Q: How does a small binder hold a surface that mixes exposed hydrocarbon with charged side chains and open backbone? The target is an N-acetyltransferase from Muribaculaceae, and the binder has 66 residues.

Target: MKPEFIKITSHESMPISILSLYLLAFPADERRPCHHLFSLIDGGEPAFDFRVIYAGGRIAGFVTTWDSGEFLYIEHFATLDHMRGNGIGGAVIERLREESDKPLLLEVELPDSGPMAVRRIDFYRRHGLEPRYSFEYMQPPYASGLNPLPMVLMTSGDIDLDSAREFLYSRVYKARG

Starting binder: KNNTEPKTREELIEQIQELVKIELDRVKKRLSNAKDEETREEVIEEIIKELKLLFNIIEKKLAEFE

Computed backbone of the complex, before any changes:
Amino acid sequence: MKPEFIKITSHESMPISILSLYLLAFPADERRPCHHLFSLIDGGEPAFDFRVIYAGGRIAGFVTTWDSGEFLYIEHFATLDHMRGNGIGGAVIERLREESDKPLLLEVELPDSGPMAVRRIDFYRRHGLEPRYSFEYMQPPYASGLNPLPMVLMTSGDIDLDSAREFLYSRVYKARG
Amino acid sequence: KNNTEPKTREELIEQIQELVKIELDRVKKRLSNAKDEETREEVIEEIIKELKLLFNIIEKKLAEFE
């Protein structure tokens, strides 16, 4: 099944099921407040894309990305439960790898966080990303009153991880729209 | 749970109830983590902005079901 992406440029275009997925799939410390997300979407930040994923004409999930110029950062990626088991998650990652020559970058919970974290790491490894365990990384809080989180960076190629951290800290986690 | 787009006004109301519960839990967490008055005021201002935008989305989605 081949995914299709529809970029949204107004938060009002976001399907309610996708907003629900964003809120349910990501713990409070791992996502930006909705008003920051909506301002990013509405403000047209050139590096940022919010894309709804369709498969077979049905809503399948969403993915948000930041194009740094050197790599494509996958900030949030989730698929709807009824689309699980169709290979849609892998097809999305492979589509993102095919869109450009840039390596992918993402953050995952440490493997000692539990079996779900291990399964997620294994999933991304099957799609050509490797965890960079020797690079200690702390996700900054998205907003006041939220916690920083230790994370592992995963990449699909060579990325200068100090430069990547600078981009994430200065652009992604400070974005307000 | 309600991961499909609602087909009826009643289904939309159920999804809205779930969204409100999730955001209330987030509000509780942010307030409990605010250790001083300045941070607490900032968090409250952000919460108000968030709720206003959420209510605007809810109003628009409800209008789609007449």

A: It has to cover the greasy parts while giving polar groups partners to replace water. The binder's first helix lies along the target's I16, L19 and L23 and reaches the loops around R31 and S144. Its second helix faces the target's H11, H35 and F38. All structures and binding effects here are computed estimates, untested by experiment.

Q: Does the N2D variant retain less predicted affinity than the starting design?

A: Yes, it retains less. The binder's N2 has no lasting contact with the target, and with aspartate there the complex cannot be placed with confidence. The contacts do not explain why.

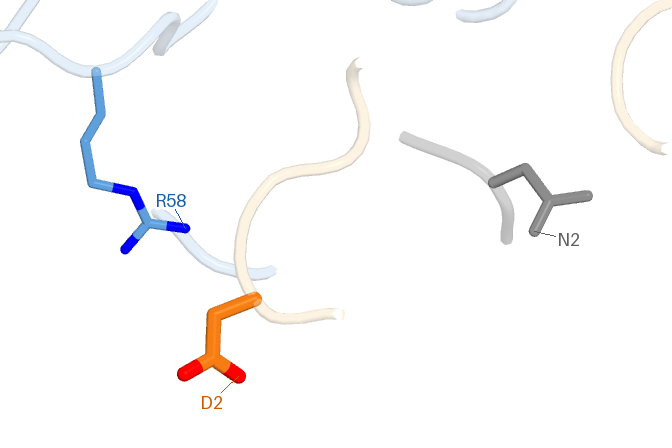
N2D near the target's R58, with the variant laid onto the earlier pose, the old side chain gray, the new one orange and target residues blue. Each close-up shows one of several predicted models, with close polar atoms joined by dashes; the discussion ignores those that don't recur across predictions.

Q: Would you expect L53W to destabilise the complex?

A: No, it is likely stabilised. Leucine in the binder's second helix rests against the target's H35 and F38. Tryptophan keeps both and reaches H11, so its broad ring probably suits this aromatic patch. The binder's E5 loses touch with the target's I16, but L53W is carried forward.

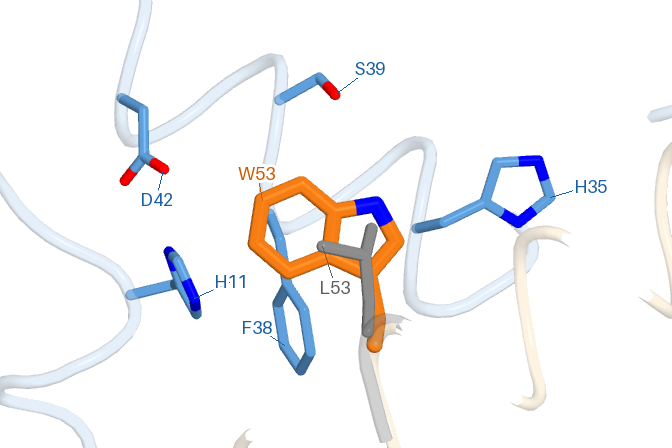
L53W with the target's H11, H35, F38, S39 and D42.

Q: Is R30Y+N33E a predicted upgrade over the best design so far?

A: No, it is a sideways move and is dropped. In the first helix, R30 and N33 hydrogen-bond to the backbone of the target's S144 and G145. Tyrosine keeps only the contact with target L146, and glutamate just grazes target N147. The salt bridge from binder E23 to target R31 also goes, while binder E42 settles against S144. These losses cost surprisingly little.

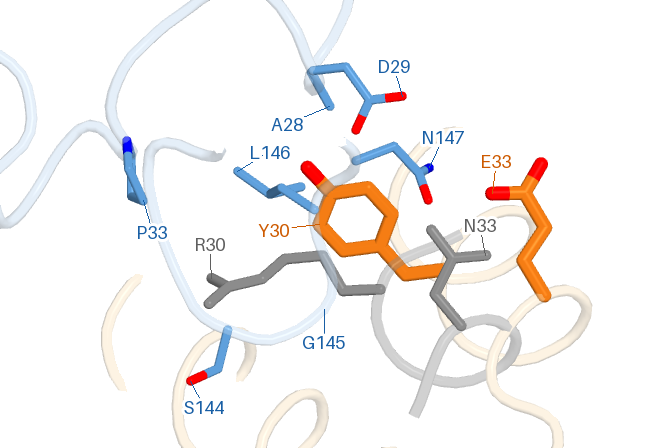
R30Y+N33E with the target's A28, D29, P33 and S144 to N147.

Q: Is the N3I variant modelled as a tighter or a looser binder?

A: Tighter, and N3I stays. In the binder's N-terminal loop, asparagine hydrogen-bonds to the target's D81. Isoleucine instead nestles among the target's S17, S20, L21, L24 and L80, and burying hydrocarbon among those leucines plausibly outweighs an exposed hydrogen bond. The binder's Q15 also gains a hydrogen bond to target S20.

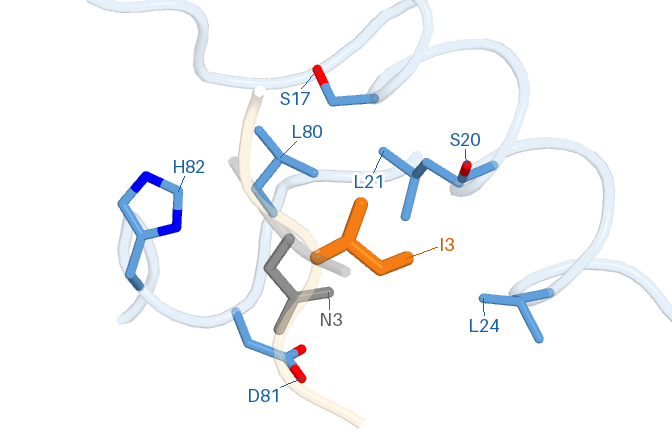
N3I with the target's S17, S20, L21, L24 and L80 to H82.

Q: Is the design predicted to bind worse after L19F+V43A?

A: Yes, far worse, so both are discarded. Phenylalanine in the first helix meets the same target residues as leucine: I16, L19, S20 and L23. Alanine in the second helix nearly loses valine's contact with target S144, and binder E23 comes away from target L23. The ring may be too bulky or the alanine too small; the pair cannot tell us which.

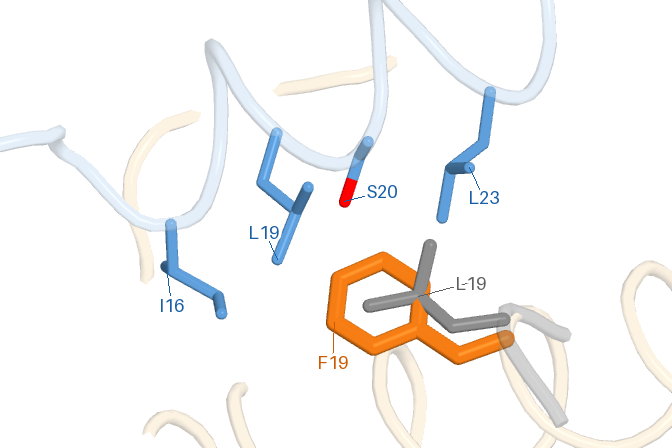
L19F with the target's I16, L19, S20 and L23.

Q: Does R30K+I57V retain less computed affinity than the best design so far?

A: Yes, it retains less. Lysine still lies along the target's G145 and L146 but lacks arginine's hydrogen bond to the S144 backbone. In the second helix, valine meets target F38, where isoleucine in this model only brushes target H11 and L19. The binder's R26, K29 and E46 also lose some packing, and neither replacement can be blamed alone.

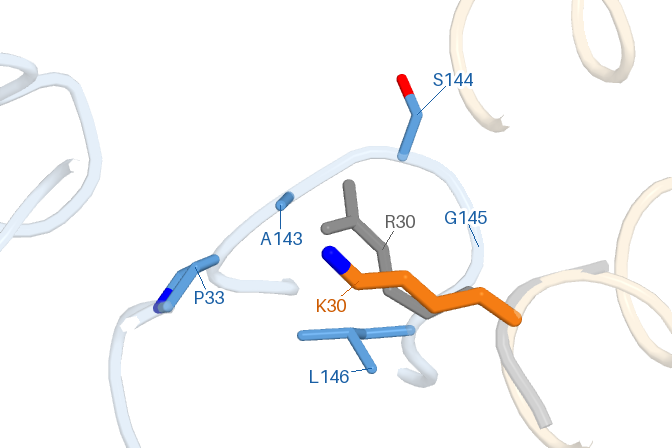
R30K with the target's P33 and A143 to L146.

Q: Would you expect R30E+E46K to destabilise the complex?

A: Yes, it is likely destabilised. Both reverse a charge. Glutamate at 30 leaves the target's S144 loop and only skims A28. Lysine at 46, in the second helix, gives up glutamate's contact with target H35 and hydrogen bond to H36, finding no stable partner. Either loss could matter, and the design stays unchanged.

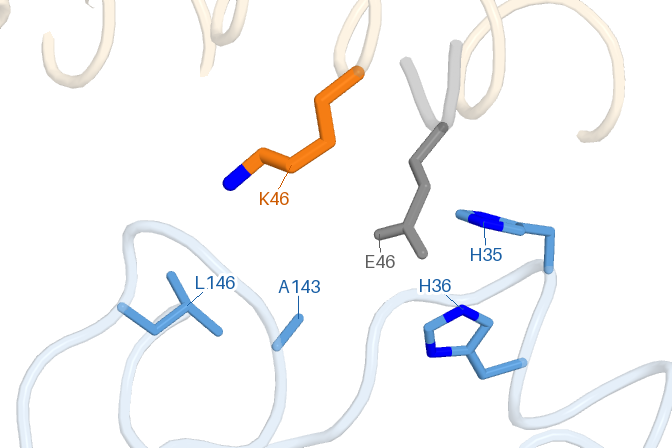
E46K with the target's H35, H36, A143 and L146.

Q: Is V43T an upgrade in the predictions?

A: No, it makes little difference, and valine remains. Threonine is similar in shape and turns a packing contact with the target's S144 into a hydrogen bond. That bond may only repay the cost of taking a hydroxyl out of water.

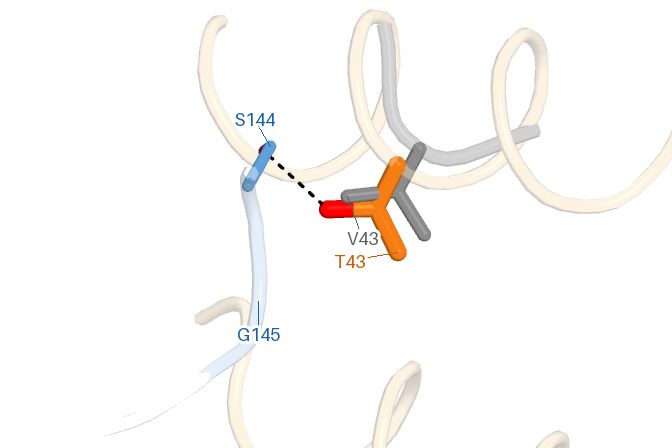
V43T with the target's S144 and G145.

Q: Is E50R predicted to be tighter or looser than the best design so far?

A: Neither, and it is not kept. Glutamate in the second helix sits by the target's P33 and hydrogen-bonds to C34 and H35. Arginine instead bonds to the backbone of target M14 and touches I16. The binder adopts a different pose, so the tie does not show that the two side chains are interchangeable.

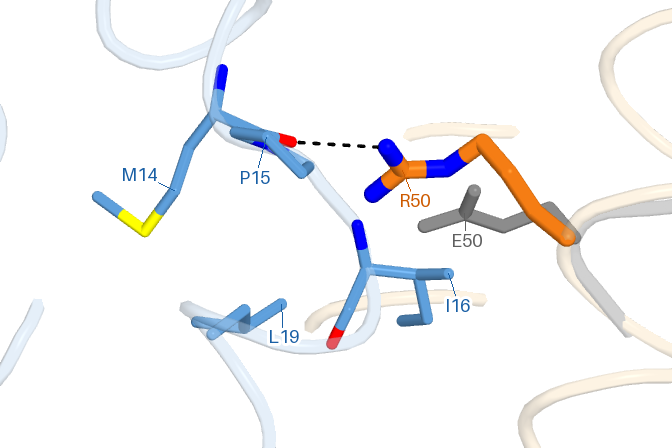
E50R with the target's M14, P15, I16 and L19, the old binder laid onto the new pose.

Q: Is modelled binding worse after E18L?

A: No, it is about the same, so glutamate stays. This first-helix residue hardly reaches the target's L24, whereas leucine makes proper contact. The added contact may be too exposed to pay.

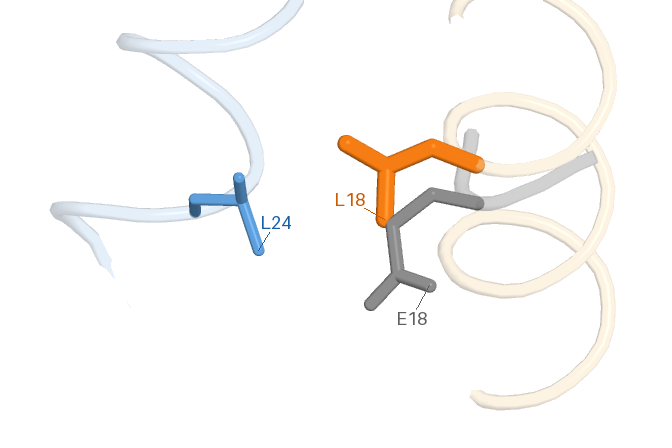
E18L with the target's L24.

Q: Does the K29Y variant retain less predicted affinity?

A: No, it holds more, and K29Y is carried forward. Lysine in the first helix touches the target's A28 and forms a salt bridge with D29. Tyrosine lies against A28, D29 and L146 and hydrogen-bonds to D29 and N147. Spanning both target loops seems worth more than the charge pair.

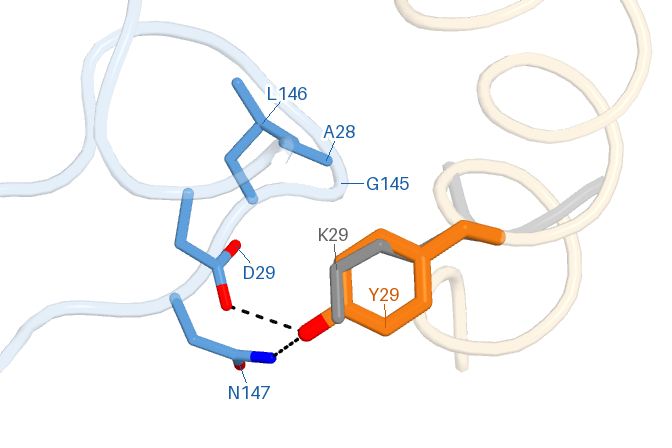
K29Y with the target's A28, D29, G145, L146 and N147.

Q: Would you expect E5T to destabilise the complex?

A: Yes, it is likely much less stable. Glutamate in the N-terminal loop lies against the target's P15, S17 and I59, hydrogen-bonding to both the backbone and side chain of S17. The shorter threonine holds nothing consistently and the pose changes, which suggests that E5 is an anchor. It stays.

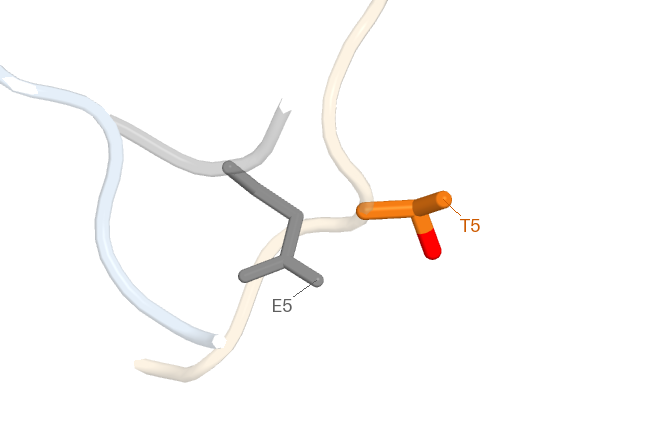
E5T, with the old binder laid onto the new pose and no target residue close enough to draw.

Q: Is I57Y a predicted upgrade over the best design so far?

A: Yes, and it is kept. Isoleucine now touches the target's H11 and F38. Tyrosine fits against target I16, L19 and F38 and hydrogen-bonds to the backbone of M14 and I16. A ring with a polar tip appears to suit this hydrophobic patch edged by free backbone, although the binder's R26 and E50 shed some contacts.

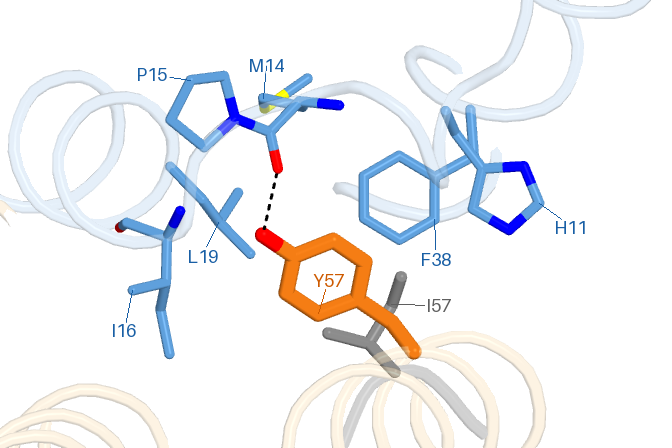
I57Y with the target's H11, M14, P15, I16, L19 and F38.

Q: Does L24M make a tighter or a looser binder in the models?

A: Neither. At the binder's position 24, in the first helix, neither leucine nor methionine keeps contact with the target, so little change is unsurprising. Leucine remains.

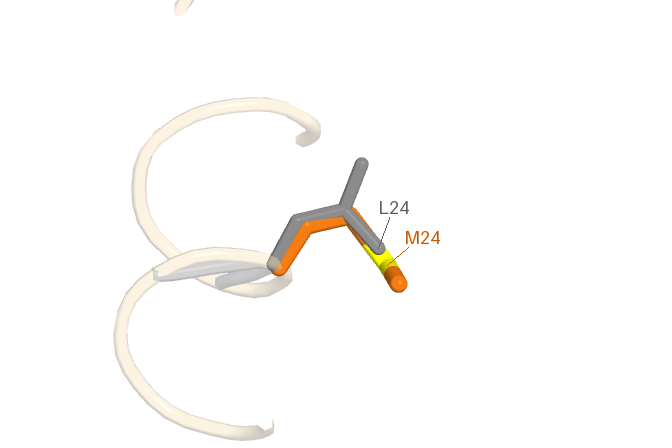
L24M, with no target residue close enough to draw.

Q: Is predicted binding worse after E23L?

A: Yes, much worse, and it is rejected. This first-helix glutamate lies against the target's L23 and pairs with R31. Leucine loses both and only grazes target I16 in a changed pose. Glutamate probably helps position the helix, though the salt bridge may not be the whole reason, since it disappears with R30Y+N33E at no evident cost.

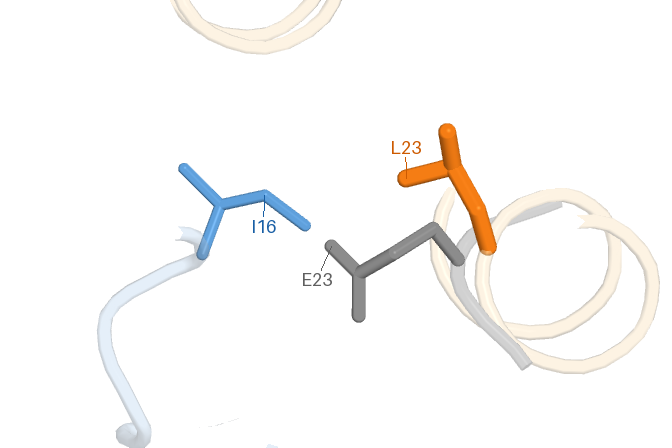
E23L with the target's I16, the old binder laid onto the new pose.

Q: Does L19I+E46S retain less predicted affinity than the best design so far?

A: No, it holds more, and both are kept. Isoleucine stays against the target's I16, L19 and L23 but leaves S20. Serine gives up glutamate's hydrogen bonds to target H35 and H36, only brushing P33 and H35. Meanwhile, binder R26 regains contacts with target A28 and R31, and binder E50 takes up P33 as R26 leaves it. The interface may settle better, but neither replacement can be credited alone.

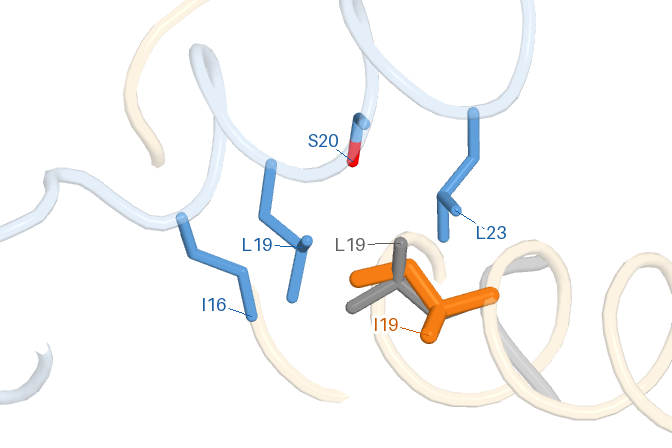
L19I with the target's I16, L19, S20 and L23.

Q: Which design is best overall?

A: The one carrying N3I+L19I+K29Y+E46S+L53W+I57Y. It is predicted to bind far better than the start, with a confidently modelled interface.

Its sequence: KNITEPKTREELIEQIQEIVKIELDRVKYRLSNAKDEETREEVIESIIKELKWLFNYIEKKLAEFE

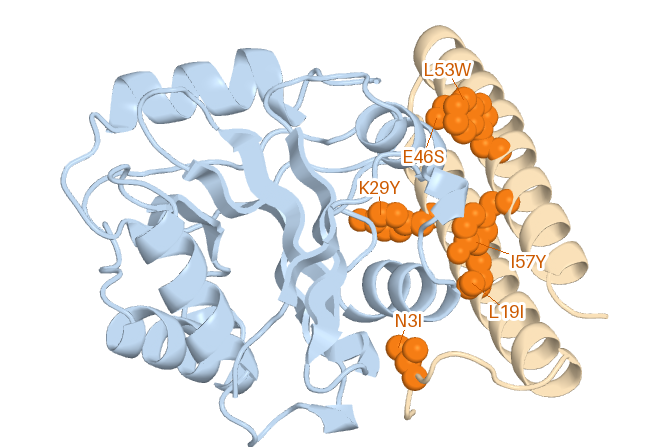
The whole final complex, with the target pale blue, the binder pale orange and side chains that differ from the start as orange spheres.

Q: What does this target want from a binder?

A: The predictions favor a branched hydrophobic side chain at binder position 3, among the target's leucines, and tryptophan at 53, against its histidines and F38. They favor tyrosine at 29 and 57, where a ring can pack and a hydroxyl can find partners. Glutamate is worth keeping at 5 and 23, where threonine and leucine respectively upset the pose.

With less certainty, because the evidence comes from pairs, they favor an aliphatic residue at 19, serine at 46 and retaining arginine at 30. Avoid aspartate at 2 and the combinations L19F+V43A, R30K+I57V and R30E+E46K. Extra hydrocarbon at 18 or a hydroxyl at 43 brings no predicted gain.